The surface we are looking at belongs to a bacterial CopG family transcriptional regulator. It is mostly helical, with patches of leucine, alanine and methionine, a few charged side chains, and loops along its edges. An 83-residue minibinder covers it with its third and fourth helices.

Here is the target: MELTIDLPDQAFQRLVHLAELTKQPLAELVIQSIAGNLPPAVETAPPEIQGELLTLQTLDTTALRQVAQSQVPPAQQERHLMLLEKNQAGELTSDEQQELEALLLQADQLMLKKAHACALLRWRGQPIRDLSQLAAS

And here is the starting binder: DEEDEEEFESFDLEEGQEYIEKRKKRLLASGKKSDEEIEKFVERAEYLVKSVAEVAFKDGQHEQAPSIIRFLVRKMFKRAIKQ

Here is the predicted structure of the unmutated complex.
Amino acid sequence: MELTIDLPDQAFQRLVHLAELTKQPLAELVIQSIAGNLPPAVETAPPEIQGELLTLQTLDTTALRQVAQSQVPPAQQERHLMLLEKNQAGELTSDEQQELEALLLQADQLMLKKAHACALLRWRGQPIRDLSQLAAS
Amino acid sequence: DEEDEEEFESFDLEEGQEYIEKRKKRLLASGKKSDEEIEKFVERAEYLVKSVAEVAFKDGQHEQAPSIIRFLVRKMFKRAIKQ
């Protein structure tokens, strides 16, 4: 399989310099660079979120950082806690039970989106330094 | 002569999977969720573990990864049990 690309000057010069010093073929070093840093996989994600995860790849770095650092909105968190309390008291209506299930799914999916945004940022060379941000909600 | 360093990366992923299985068993025993719902929670948790482990190991944060992974998985399953 052949692909013709223009490498950024800095990357090209670094790879060429290493190839000269080590007497390795430039193409082998390019292949190693690509194989060592593939984009994060989406195909093993739950099918219902794969489209959203793919959309994250299209965001610029600033937007990705916003996703990685995002939290459930305070009003949504308050509603979620209220419904959990009603559930413990056995007071949920059928509509409220459906709402509670949706809030749970949305919270879980946000965790997956945040983790994927972190993976994309790392893949782009601009990682989030403090992964404990994933635990903040 | 132990292969702790290679098993350290594999151990983090295995520990994450083992923790998910532990939480899955508790969720099954609770009787609060159907088998289908539990499998969906497991599917999400497994992807989360893989994503965080990949970032943490490639970013050199091996010591924090087990704690973060366990916290996030526990948070997911804790919310499921409360429903």
């Amino acid at each position: 399989m052949e692909l013709t690309i223009d490498l950024p000057d800095q990357a090209f010069q670094r790879l060429v310099h290493l190839a000269e010093l080590t007497k390795q073929p430039l193409a082998e070093l390019v292949i190693q660079s690509i194989a060592g840093n593939l984009p994060p996989a989406v195909e093993t994600a739950p099918p219902e979120i794969q489209g959203e995860l793919l959309t994250l790849q299209t965001l610029d770095t600033t937007a990705l950082r916003q996703v990685a650092q995002s939290q459930v909105p305070p009003a949504q968190q308050e509603r979620h806690l209220m419904l959990l309390e009603k559930n413990q008291a056995g007071e949920l209506t059928s509509d409220e039970q459906q709402e509670l299930e949706a809030l749970l799914l949305q919270a879980d999916q946000l965790m997956l989106k945040k983790a994927h945004a972190c993976a994309l940022l790392r893949w782009r060379g601009q990682p989030i330094r403090d992964l404990s941000q994933l635990a903040a909600s | 002569d132990e292969e702790d360093e290679e098993e350290f990366e594999s151990f983090d992923l295995e520990e994450g999977q083992e923790y998910i299985e532990k939480r899955k068993k508790r969720l099954l025993a609770s009787g609060k969720k159907s088998d289908e719902e539990i499998e969906k929670f497991v599917e999400r948790a497994e992807y989360l573990v893989k994503s965080v482990a990949e970032v943490a190991f490639k970013d050199g944060q091996h010591e924090q990864a087990p704690s973060i992974i366990r916290f996030l998985v526990r948070k997911m399953f804790k919310r499921a049990i409360k429903q």

All the structures and binding effects that follow come from computation, not experiment. Each variant mutates the best binder so far, which we call the reference, and is compared with it.

We begin with Y47->I + E54->I, which is predicted to destabilize the complex severely. In the reference, binder Y47 lies against target T44, A45, P46 and L53 and hydrogen bonds to target H116 and the A41 backbone, while binder E54 has no steady partner. The variant cannot be placed reliably on the target. Losing the tyrosine is the likelier cause, though the mutations come together.

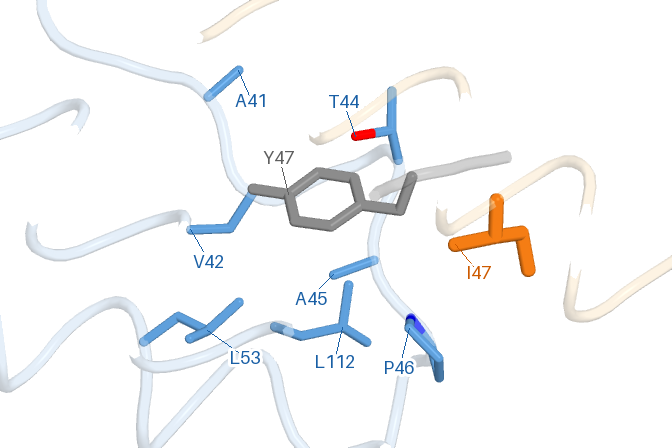
Y47->I near target A45, P46 and L53, with the old side chain gray, the new one orange and target residues blue. In every panel, a dashed line is a polar contact in that particular model; the description keeps to bonds found in a majority of the models.

With F57->K + I68->T, the modelled interaction stays about the same. Binder position 57 makes no lasting contact either way, and position 68, on the fourth helix, trades target L131 for L134. Both sites seem to tolerate a more polar residue, but we keep the starting design.

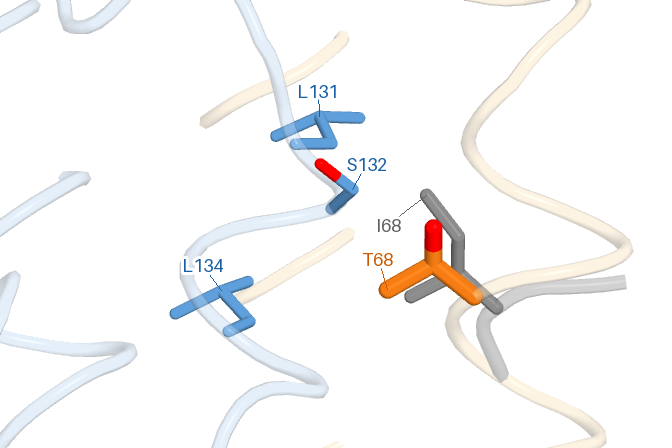
I68->T beside target L131, S132 and L134.

Next comes E43->W + R44->I, and the modelled interaction gets much weaker. Binder E43 rests on target P46, near the like charge of E48. Binder R44 lies along target L105 and L112 and forms a salt bridge with D108. Isoleucine cannot make that bridge and tryptophan adds bulk, but with no dependable bound structure we cannot divide the blame.

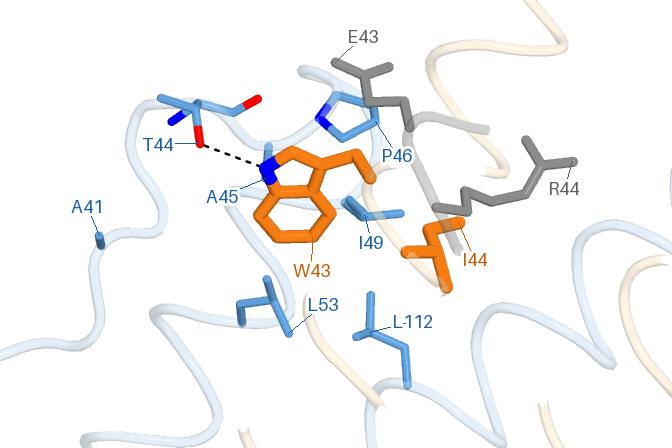
E43->W + R44->I with target T44, P46, L53 and L112.

E54->N leaves predicted binding essentially unchanged. The asparagine touches target P40 and hydrogen bonds to the L38 backbone, where the glutamate had no steady contact. Meanwhile binder Y47 shifts a hydrogen bond from target A41 to P40, and binder V52 loses target L134. Gains and losses may simply cancel.

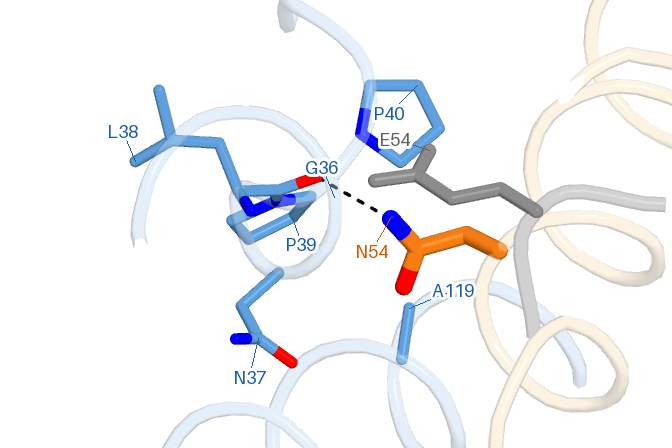
E54->N beside target N37, L38 and P40.

A56->P is predicted to diminish binding drastically. The binder's alanine only grazes target L131, so there is little direct contact to lose, yet no reliable binding arrangement remains. Proline lacks the backbone amide hydrogen that a helix uses, and it probably distorts the third helix, which carries much of the interface.

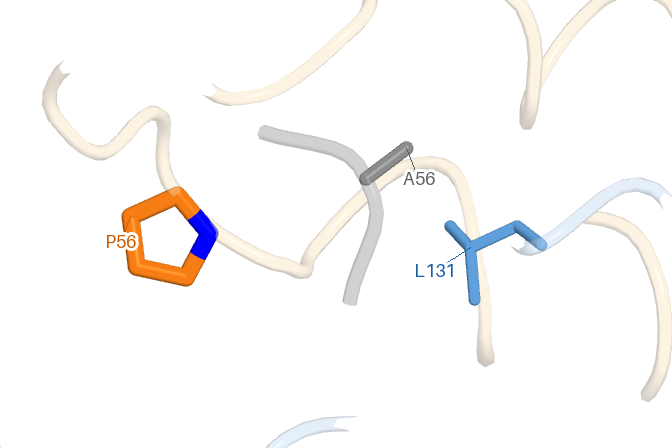
A56->P near target L131, with the variant laid onto the earlier design's pose.

Now take L72->M + Q83->A, a pair predicted to stabilize the complex. The methionine stays against target M111 and L134 but gives up A135. The alanine keeps a backbone hydrogen bond to target N87 and still touches L100, losing the glutamine's hydrogen bond to L100 and its contact with L104. Binder I68 also reaches target S132. These contacts do not clearly explain the gain, and neither mutation is isolated. Both enter the reference.

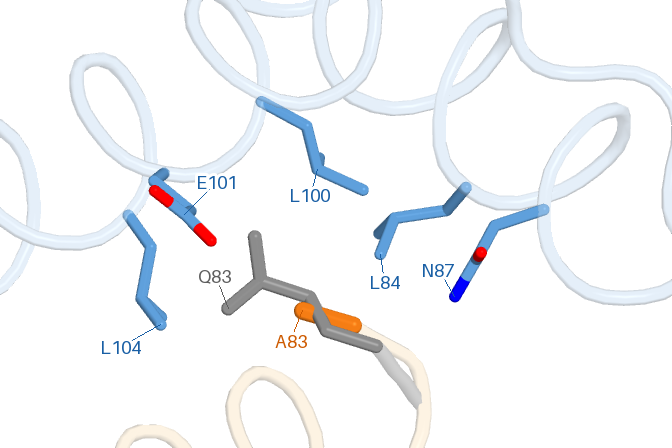
Q83->A among target N87, L100 and L104.

On that background, D59->W makes the modelled interaction weaker. The aspartate lies against target R122; the tryptophan keeps that contact and adds target P127. A larger footprint does not help here, perhaps because the rigid ring fits this edge of the site poorly.

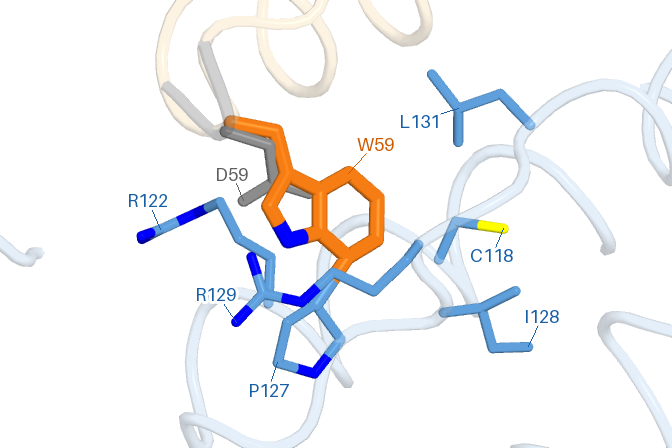
D59->W with target R122, P127 and I128.

For V55->L, the predicted stability of the complex hardly moves. Both side chains touch target C118 and L131, and leucine exchanges target A119 for R122. There seems to be room for an extra carbon without any reward for it, so valine stays.

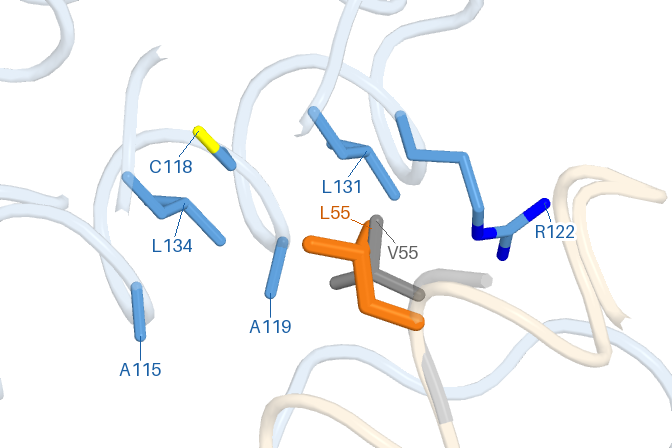
V55->L among target C118, A119, R122 and L131.

K58->R + F71->Y is predicted to diminish binding. The arginine adds a hydrogen bond to the backbone of target G36 but, like the lysine, holds a positive charge near target R122. The tyrosine rests on target A135 as the phenylalanine does, and binder I68 loses target S132. Nothing here singles out a cause.

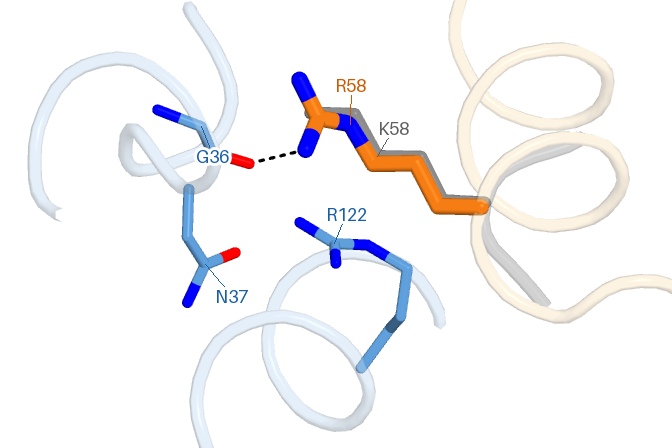
K58->R near target G36, N37 and R122.

When we make L48->V, the modelled interaction gets weaker. Valine still meets target M111 and L112, the leucine's partners, while binder Y47 slips off target P46 and picks up L112. The shorter, beta-branched side chain probably fills this hydrophobic patch less well, even with the same neighbours.

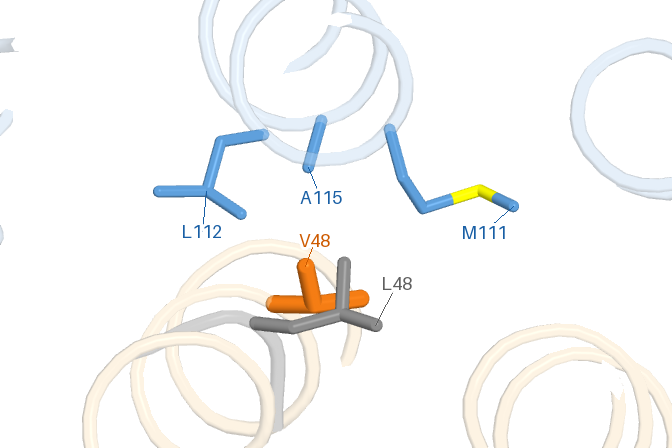
L48->V against target M111, L112 and A115.

R44->T + V52->W is predicted to destabilize the complex greatly, and the binder finds no convincing position. Threonine cannot reproduce the arginine's salt bridge to target D108, and tryptophan puts a large ring where a small valine meets target L134. Lost charge pairing, crowding or both could be responsible.

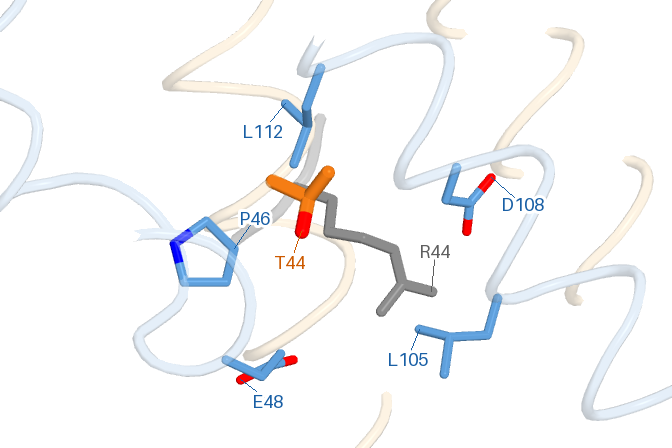
R44->T with target L105, D108 and L112.

D59->L has no appreciable effect on predicted binding, and the reference stands. Leucine retains the contact with target R122 and adds I128 and L131. Since the negative charge can go without cost, the earlier tryptophan's problem is more likely its size or shape.

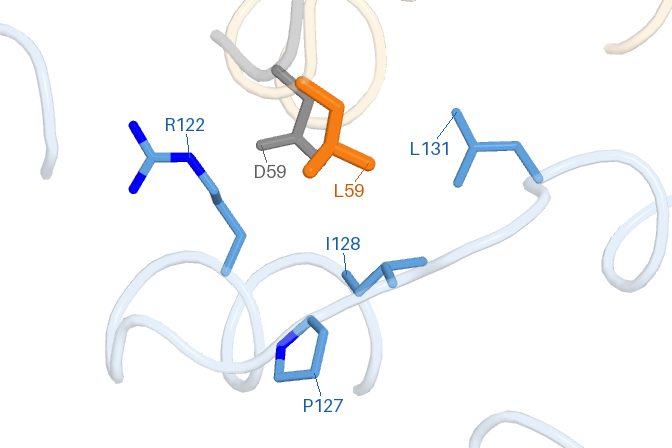
D59->L beside target R122, I128 and L131.

With R44->I + F71->Y, the modelled interaction becomes weaker. Isoleucine still touches target D108 and L112, but the salt bridge and the contact with target L105 disappear. Tyrosine remains on target A135. The missing bridge is a tempting explanation, although F71->Y also appears in another weakened variant and may share the cost.

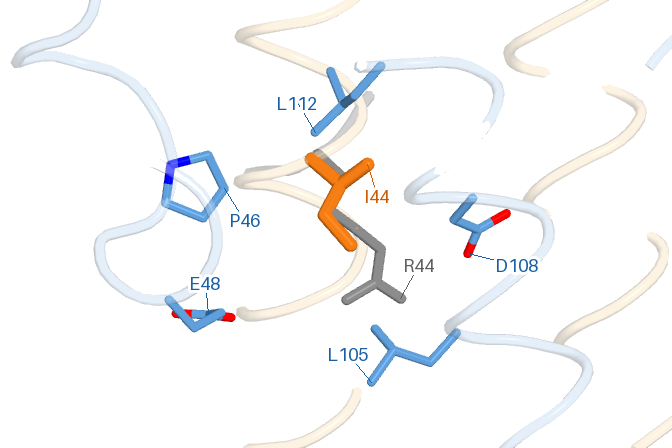
R44->I near target L105, D108 and L112.

R44->Y + Y47->S is predicted to diminish binding sharply. The binder shifts, and its new Y44 moves to target P40, T44, A45 and H116, partly occupying the old tyrosine's territory. The serine touches only target P40, the bridge to target D108 is gone, and binder L48 loses target L112. This suggests that the pocket attracts an aromatic ring, but that supplying it from position 44 pulls the helix out of register.

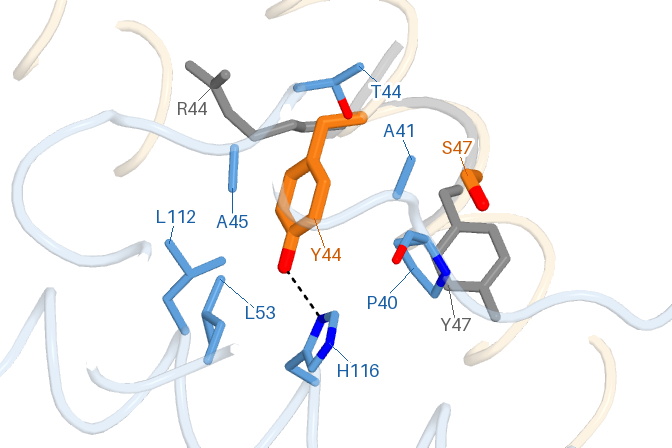
R44->Y + Y47->S with target P40, T44, A45 and H116, the old binder laid onto the new pose.

S51->V is predicted to boost binding. The serine only brushes target A115, whereas valine settles against it. Elsewhere, binder Q61 gains a hydrogen bond to the backbone of target L131, while binder V55 and M76 lose target C118 and M111, respectively. This single mutation earns the credit, plausibly because a small nonpolar group suits alanine's methyl better than a hydroxyl does. It joins the reference.

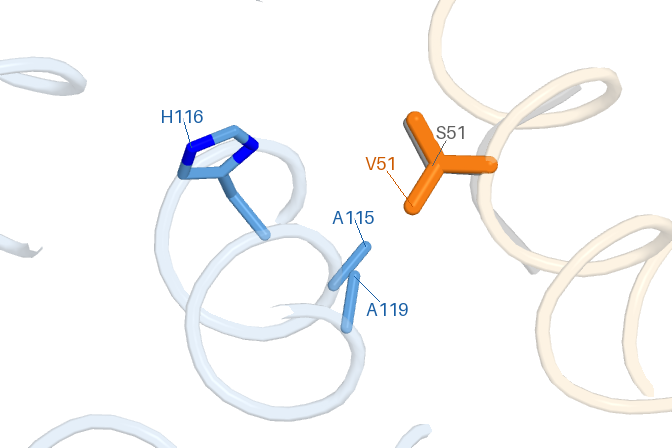
S51->V facing target A115, H116 and A119.

Under K40->M + L48->E, the modelled interaction gets far weaker. Binder position 40 has no steady target contact before or after. The glutamate takes the leucine's place against target M111 and L112, and binder K75 loses its own contact with target M111. The likely cost is taking a carboxylate out of water and pressing it against nonpolar side chains.

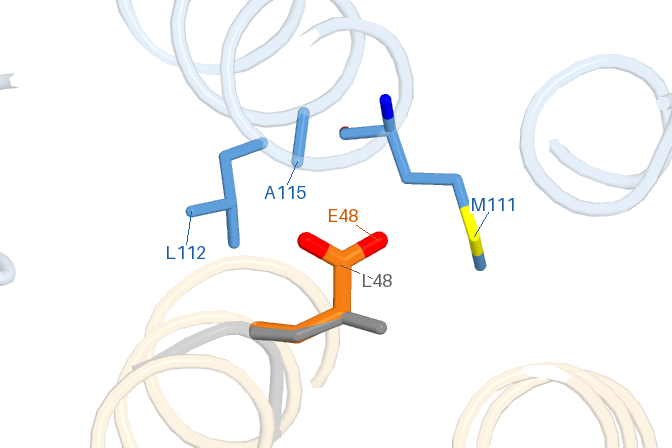
L48->E against target M111, L112 and A115.

K33->R + M76->I makes the modelled interaction stronger. From a binder loop, the arginine forms a salt bridge with target E101, where the lysine had no regular partner. Position 76 moves its contact from target D108 to M111, a more natural neighbour for a hydrophobic residue. Either change could supply the gain, and both are carried forward.

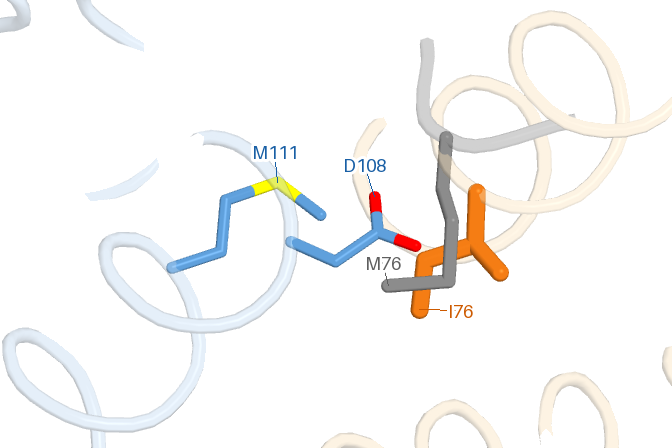
M76->I beside target D108 and M111.

I76->R is predicted to destabilize the complex severely. Yet the arginine keeps the contact with target M111 and adds a salt bridge to D108 and a hydrogen bond to the A107 backbone. Farther away, binder Y47 loses target L112, binder D59 loses target I128, and binder Q61 loses its hydrogen bond to target L131. Target D108 already pairs with binder R44 and R79, so another long, positive side chain may crowd the site. Isoleucine stays.

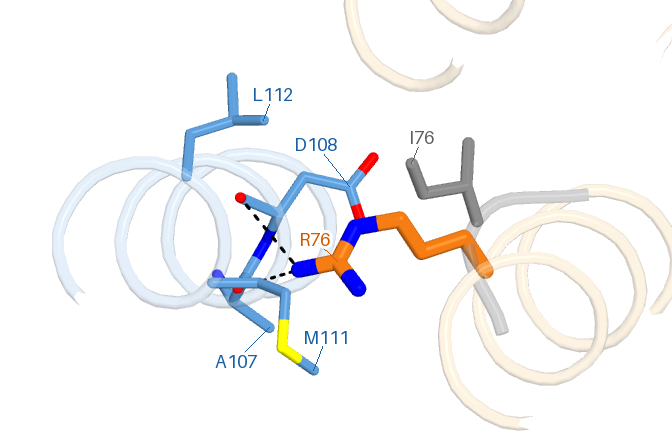
I76->R among target A107, D108 and M111.

The best design therefore carries K33->R + S51->V + L72->M + M76->I + Q83->A, and its modelled interaction is far stronger than that of the starting binder.

Its sequence is: DEEDEEEFESFDLEEGQEYIEKRKKRLLASGKRSDEEIEKFVERAEYLVKVVAEVAFKDGQHEQAPSIIRFMVRKIFKRAIKA

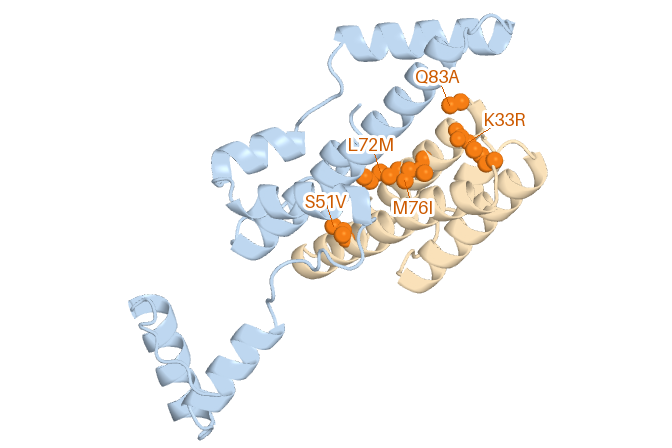
The whole final complex, with the target pale blue, the binder pale orange and side chains that differ from the start as orange spheres.

So what does this target want from a binder? The predictions favor a hydrophobic centre of well-fitted side chains. That means leucine at binder position 48 against target M111 and L112, valine at 51 against target A115, and modest aliphatic residues at 52 and 55. Binder M72 and I76 extend that surface around target M111, though each arrives with a second mutation. Beside the centre, the predictions favor tyrosine at binder position 47, with its ring against target A45, P46 and L53 and a hydrogen bond to H116.

Around this core, the favored design answers the target's acids with arginines: binder R44 and R79 for target D108, and binder R33 for target E101. Every variant that replaces binder R44 fares worse, always with another mutation present, while binder R79 is never varied. Binder positions 54, 57, 59 and 68 accept some substitutions with little predicted effect.

The predictions argue against shortening or charging binder position 48, removing the ring at 47, and placing proline at 56, tryptophan at 59 or arginine at 76. On this surface they favor side chains that fit while leaving the rest of the interface seated, and an extra hydrogen bond or salt bridge is no guarantee of that.